The target was a DUF6916 family protein from Longimicrobium sp., possibly a single domain of the full protein. Its binding site lay mainly on strands, with a helical segment and neighboring loops, and the binder was a 114-residue nanobody (VHH). Nothing here was measured: the structures were computed, and every statement about binding is a prediction.

Target sequence: MPRLGAEPGTYDDFTIDRFLPRVGEVFHVVGEASEPIAILLSEITRLASDDSPIRTRMPFSLVFHAPPGVRLEQQIYRVENPEMEPFDCFLVPIGPDPFGMRFEAVYT

Starting nanobody: QVQLVESGGGLVQAEGSLRLSCLVSGDIPDFSALGWYRQAPGKQREFVARIFFIDKTLYADSVRGRFTISKDNSKKTLYLQMGSLQPEDTAVYYCRLQETRIYWGQGTQVTVSS

In silico complex, binder last:
């Protein structure tokens, strides 16, 4: 995953604690269509239980759901939520489920 | 153009129950988040409960096991069933809808007396 650190809301500054209160909230992908694309933060997963020192953060992943038919290719998108500053987020499509399209963002 | 109207608040004795309703007027976007917040006198507004998808719910620790959030999409109504009420639950309760913007209702007062 490319590093996002040179953009506003730098990738290296995000921790799992920034996102935990946002579970079940809507985020928006902006700048891709005439209207923002709604994506709902449905799940956060801790990716490690390691005992070694982690200089930057506990690694984690976010799963977002979008309405059926939403197509976002694997790339960096500008994302907004009312409780956070806008940020750039690398989203990877991981296939649909019964509730819609799914996308993953990984922070390591 | 979305409006939220809470109802069901009132005065209740400790250990009592109330059911709050929030009627959503206007079109609810397919992907939106519905929830309840509360503000006690002199305190900041705090999260109470949120519902997303059909049956996913999240609760503040202070209300888990006592409060139940639910919704009825056909009636465009969000509910908060409050049980085992205590004086510290006294607050104005607000319905919140979040999509591109955040919408708040006007609030409904819940007062729990000892």

Residues were numbered sequentially along each chain, not by an antibody scheme. On the target, the site included the stretch from L20 to H28, a largely nonpolar patch around A38, L40, S42, H65, A66, P67 and F99, and the loop residues P82 and E83.

In the starting model, F31 of the nanobody's CDR1 rested on target H65, A66 and P67. In CDR2, R50 formed a salt bridge with target E25, while F52, F53 and I54 lay across the nonpolar patch. In CDR3, R96 paired with target E25 and E83, and Q98 hydrogen-bonded to the backbone of target V26. Each design was made from, and compared with, the best so far, called the reference. All substitutions were in the nanobody.

## Design 1: position 98

Q98->V ranked far lower than the starting reference. Glutamine had both packed against target V26 and hydrogen-bonded to its backbone, whereas valine only grazed that residue. A short hydrocarbon side chain cannot satisfy a backbone polar group, which probably accounted for the loss.

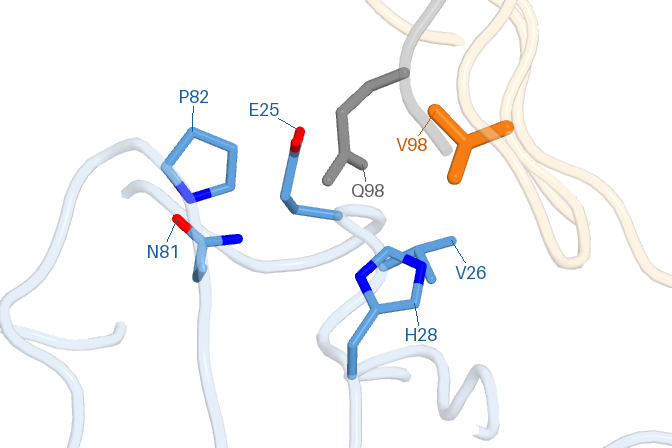
Q98->V near target E25, V26 and P82, with the old side chain in gray, the new one in orange and target residues in blue. Dashes in these pictures mark polar contacts in a single prediction; the text follows the consensus of the predictions, so the two can differ.

## Design 2: positions 31, 98 and 99

The combination F31->S, Q98->M and E99->W scored far below the reference. No reliable bound arrangement emerged. Serine removed the ring that had covered target H65, A66 and P67, methionine lacked glutamine's amide, and tryptophan added bulk near target V26 and H28. Any of these could have contributed.

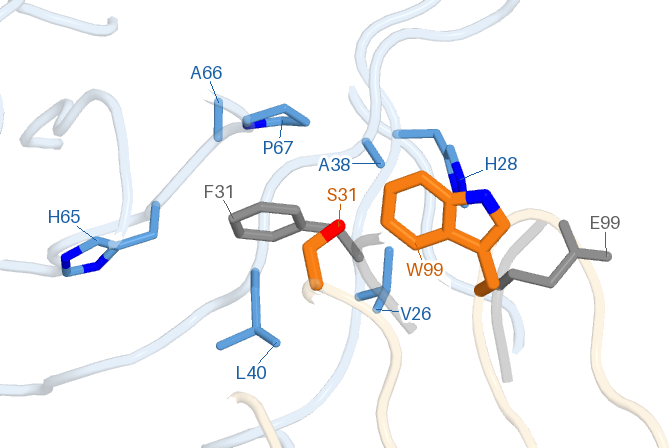
F31->S and E99->W, overlaid on the reference pose, near target V26, H28, H65 and P67.

## Design 3: positions 54 and 98

The calculation disfavored I54->N with Q98->D. N54 still lay against target F99, and D98 kept the hydrogen bond to target V26 while also packing on E25. Some contacts appeared elsewhere, but nanobody F52 left target L40, and R96 lost its salt bridge to target E83. Those losses may have outweighed the gains.

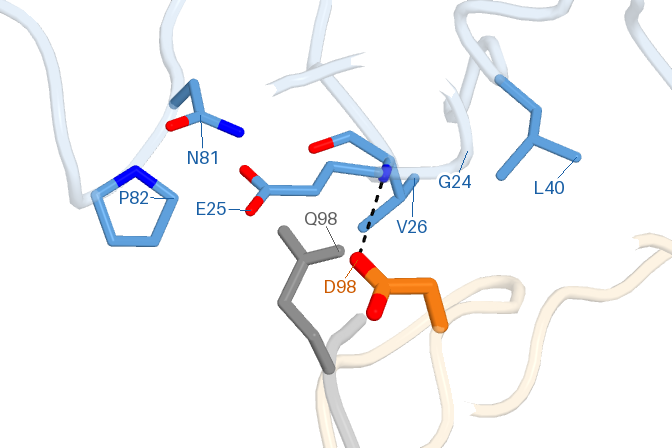
Q98->D near target G24, E25 and V26.

## Design 4: position 100

T100->S ranked level with the reference and was not adopted. Threonine had only brushed target H28, and serine made similarly faint contact with H28 and P82. The deleted methyl group apparently did little at this edge of the interface.

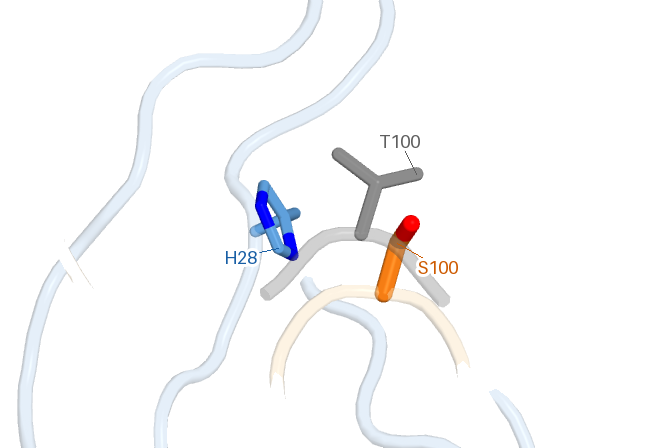
T100->S beside target H28.

## Design 5: positions 33 and 99

A33->N together with E99->D scored below the reference. In CDR1, asparagine turned alanine's glancing contact into packing on target G24 and E25 and a hydrogen bond to the G24 backbone. D99 remained peripheral, like the glutamate before it. The contacts did not explain the decline, and a new hydrogen bond was evidently no guarantee of improvement.

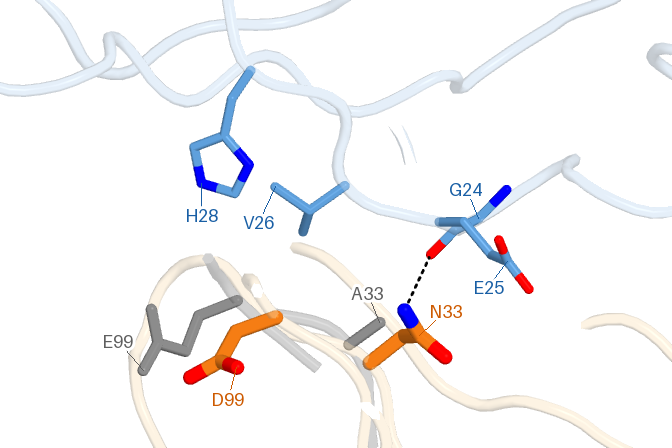
A33->N and E99->D near target G24, E25, V26 and H28.

## Design 6: positions 32 and 98

Pairing S32->T with Q98->G was strongly disfavored. The nanobody could no longer be placed with confidence. Glycine eliminated the side chain that had bonded to target V26, a likely cost given design 1. Threonine also added a branch in CDR1 near target V26 and L40, and its effect could not be separated.

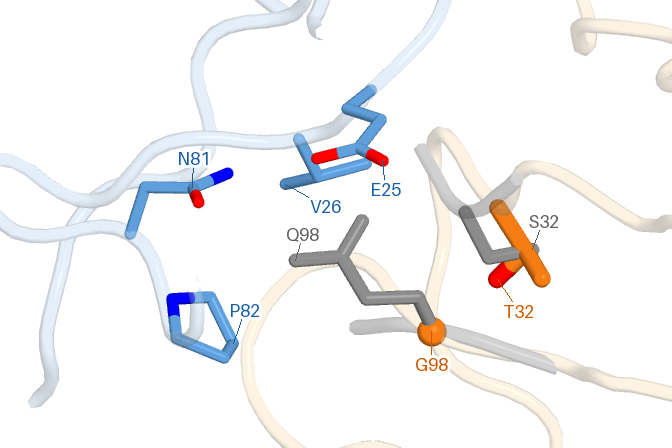
Q98->G and S32->T, superimposed on the reference pose, near target E25, V26 and P82.

## Design 7: position 31

F31->L ranked higher and became the reference. Phenylalanine had lain on target H65, A66 and P67, but leucine settled against A38, I39 and L40. This aliphatic surface may have suited a smaller, more flexible hydrophobic side chain. Nanobody L58 also gained packing on target V23, and Q98 on target E25, although R96 came near the like-charged target R22.

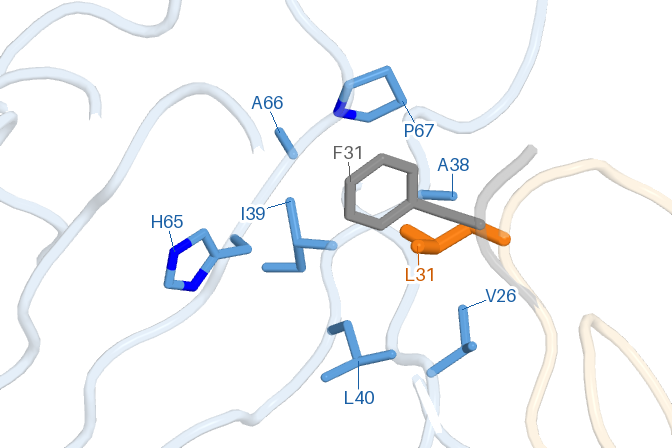
F31->L among target A38, I39, L40, H65, A66 and P67.

## Design 8: position 50

With R50->D, the design fell far below the new reference. Arginine had hydrogen-bonded to the backbones of target P21 and V23, packed on G24 and E25, and formed a salt bridge with E25. Aspartate could not donate those bonds and would bring negative charge toward the glutamate. That probably explained why no dependable complex was predicted.

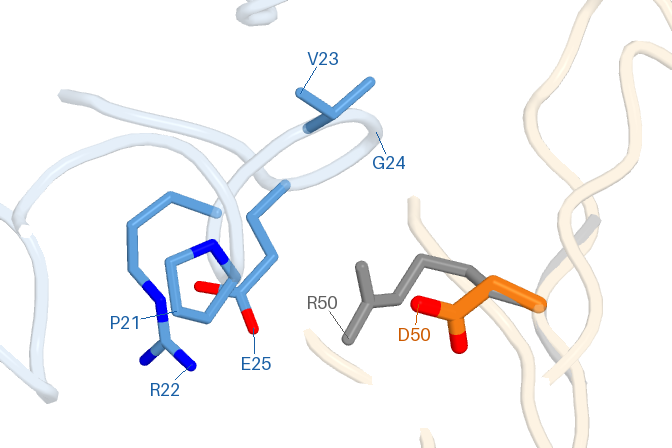
R50->D, overlaid on the reference pose, beside target P21, V23, G24 and E25.

## Design 9: positions 30, 52 and 54

D30->G, F52->L and I54->N together scored on a par with the reference, which was retained. Position 30 had no persistent contact before or after. L52 kept phenylalanine's contact with target G24 and exchanged L40 for V23 and S42, while N54 reached target F99, which I54 no longer held. As the nanobody shifted, L31 moved from target A38, I39 and L40 to H65, A66 and F99. These exchanges seemed to balance out.

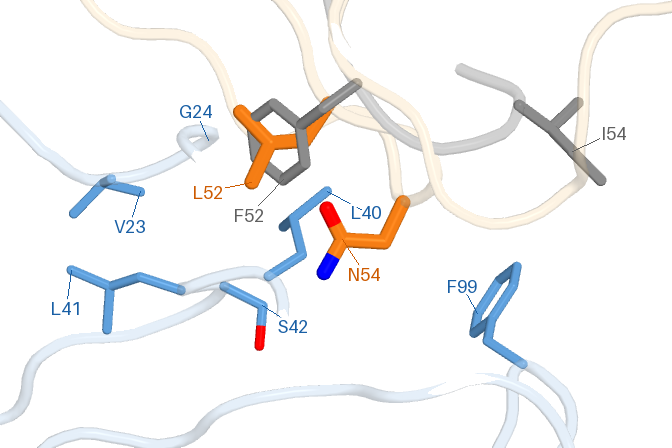
F52->L and I54->N near target V23, G24, L40, S42 and F99.

## Design 10: positions 54 and 98

On the L31 background, I54->N with Q98->D ranked lower than the reference. N54 gained contact with target F99, and D98 preserved the bond to target V26 but lacked glutamine's packing on P82. The binder shifted, taking L31 toward target H65 and A66 and costing R50 its packing on target E25. This pair had now been disfavored on two backgrounds, without either substitution being tested alone.

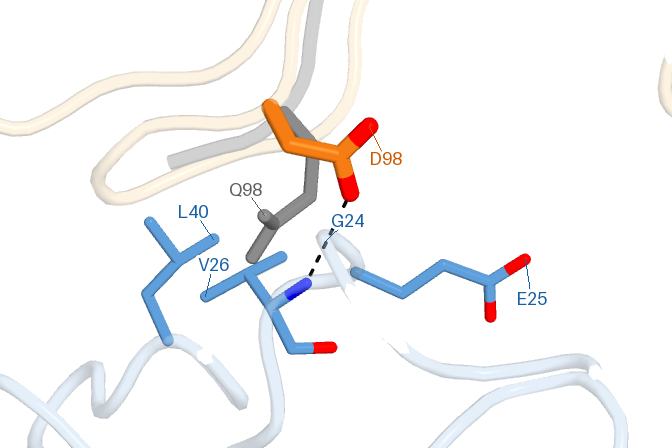
Q98->D near target G24, E25 and V26, with the old binder laid onto the new pose.

## Design 11: positions 32 and 33

The calculation strongly disfavored S32->D combined with A33->N. It yielded no convincing pose. The original small residues had only skimmed the target's G24 to V26 stretch. Larger polar groups may have crowded that strand, or the aspartate may have been repelled by target E25.

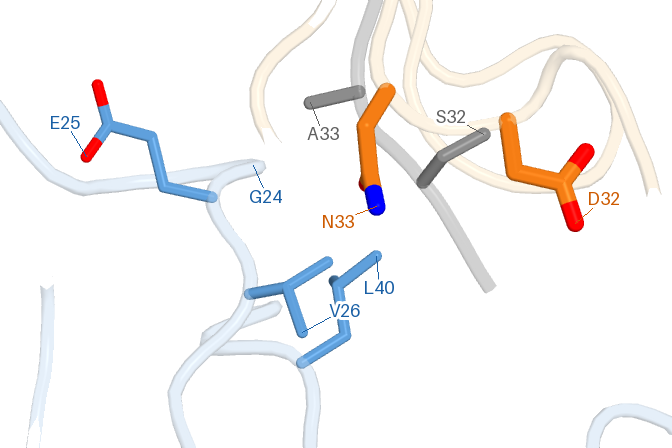
A33->N and S32->D, superimposed on the reference pose, near target G24, E25, V26 and L40.

## Design 12: position 100

T100->S, now alongside L31, ranked essentially even with the reference and was not kept. Both side chains made only slight contact with target H28 and P82. As in design 4, the position seemed indifferent to the choice between these small hydroxyl-bearing residues.

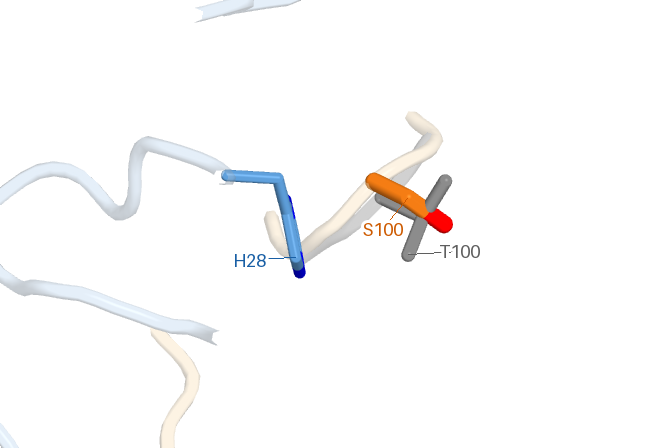
T100->S next to target H28.

## Design 13: positions 32, 54 and 58

A design carrying S32->G, I54->S and L58->I scored far below the reference. Its placement on the target was uncertain. Of the replaced residues, only L58 had packed firmly, against target V23, so the contacts offered little explanation. Glycine might have loosened CDR1, and every design that altered S32 had lost its pose, though always with other substitutions present.

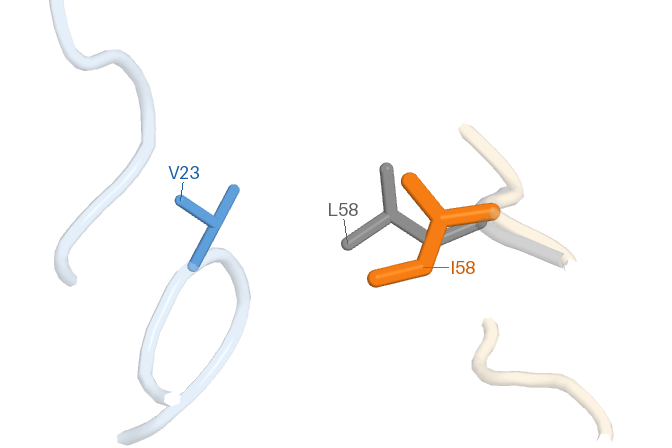
L58->I, overlaid on the reference pose, beside target V23.

## Design 14: positions 30, 33 and 52

The calculation favored D30->G, A33->S and F52->L, and all three passed into the reference. G30 stayed clear of the target, and L52 maintained the packing on target G24 and L40. S33 added a hydrogen bond to the target G24 backbone with little extra bulk. Nanobody L31, F53 and I54 gained contacts with target V26, A66 and H65, respectively, while R50, F53 and Q98 each lost some packing.

Design 9 had shared G30 and L52 without improving, which made serine a plausible contributor. However, that design also carried N54, so the comparison did not isolate it.

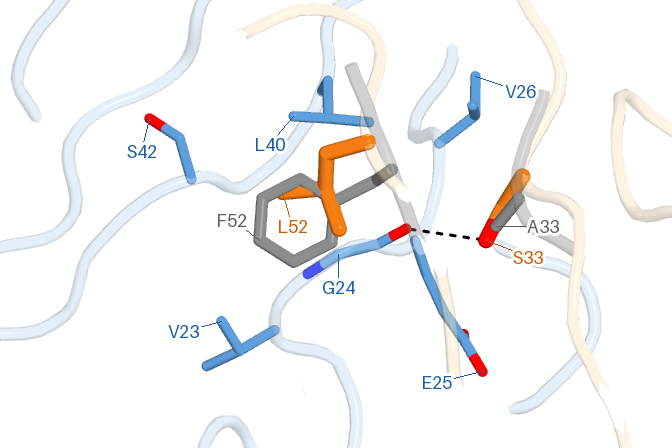
F52->L and A33->S near target G24, E25, V26 and L40.

## Design 15: positions 58 and 98

L58->V with Q98->D scored above the reference and replaced it. V58 preserved the hydrophobic contact with target V23. D98 retained the hydrogen bond to target V26, as a carboxylate can by accepting from a backbone amide, and packed on E25 instead of P82. The nanobody shifted, bringing S33 against target G24 and moving L31 from target V26, A38 and I39 to H65 and A66.

Aspartate had appeared in the lower-ranking designs 3 and 10, both times with N54. Its value may therefore have depended on the surrounding residues, or its partner substitutions may have decided the outcomes.

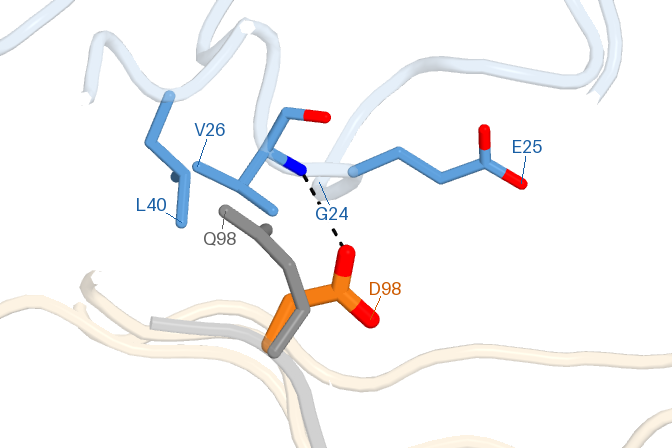
Q98->D beside target G24, E25 and V26, with the old binder laid onto the new pose.

## Design 16: positions 54 and 98

I54->F and D98->E together ranked far lower than the reference. F54 kept the contact with target F99 and added S42. E98 still bonded to target V26, but its longer side chain placed negative charge close to target E25. Nanobody Y37 lost a hydrogen bond to that glutamate, R96 lost packing on it, and F47 left target P21. Charge repulsion was a plausible cause, although the bulkier F54 could have shared the blame.

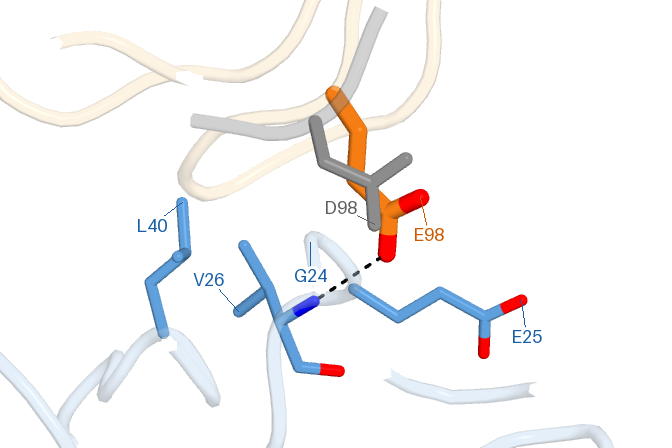
D98->E near target G24, E25 and V26.

## Design 17: positions 33 and 56

S33->Y plus K56->P was heavily disfavored. No well-defined complex remained. Tyrosine put a large ring where serine had fitted against target G24 and bonded to its backbone, probably crowding the strand. K56 had scarcely reached target S42 and E43, but proline could have distorted CDR2.

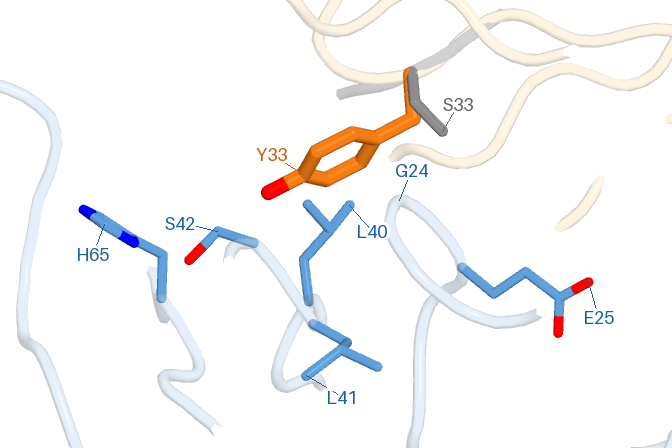
S33->Y, superimposed on the reference pose, near target G24, E25, L40 and H65.

## What the predictions favored

Design 15 was the best overall, ranking far higher than the start with a confidently predicted interface. It carried D30->G, F31->L, A33->S, F52->L, L58->V and Q98->D.

Final nanobody: QVQLVESGGGLVQAEGSLRLSCLVSGDIPGLSSLGWYRQAPGKQREFVARILFIDKTVYADSVRGRFTISKDNSKKTLYLQMGSLQPEDTAVYYCRLDETRIYWGQGTQVTVSS

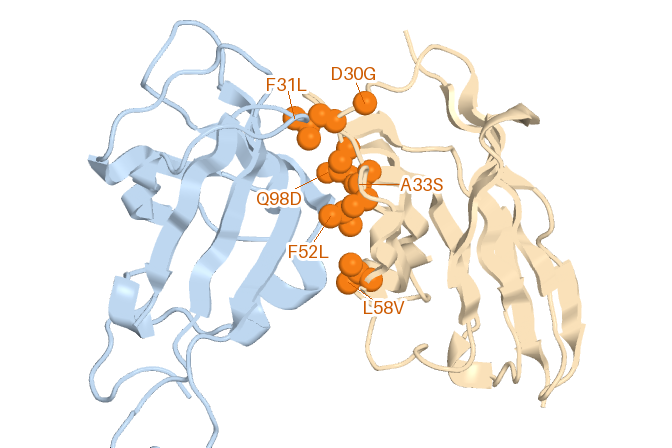
The final complex, with the target in pale blue, the nanobody in pale orange and side chains that differ from the start as orange spheres.

The predictions favored a binder that satisfied the exposed backbone of target P21 to V26 and complemented the charge of target E25. Nanobody R50 did both, supported at E25 by R96 and framework Y37, while framework R45 paired with target E83. The best model used a small hydrogen-bonding residue, serine, at nanobody position 33. Position 98 was best served by a polar side chain bonding to target V26: glutamine, or aspartate in the final context.

Hydrophobic packing surrounded this polar center. Nanobody L31 covered target H65, A66 and P67, and was the only substitution shown to raise the ranking by itself. L52 and V58 met target V23, F53 and I54 met target F99, and I102 met target V26 and P82. Position 100 accepted either threonine or serine.

The clearest things to avoid were aspartate at nanobody position 50 and valine at 98, each strongly disfavored alone. Designs with combined substitutions also argued, less directly, against replacing S32, enlarging position 33 beyond serine, putting proline at 56, or extending an acidic side chain from 98 toward target E25.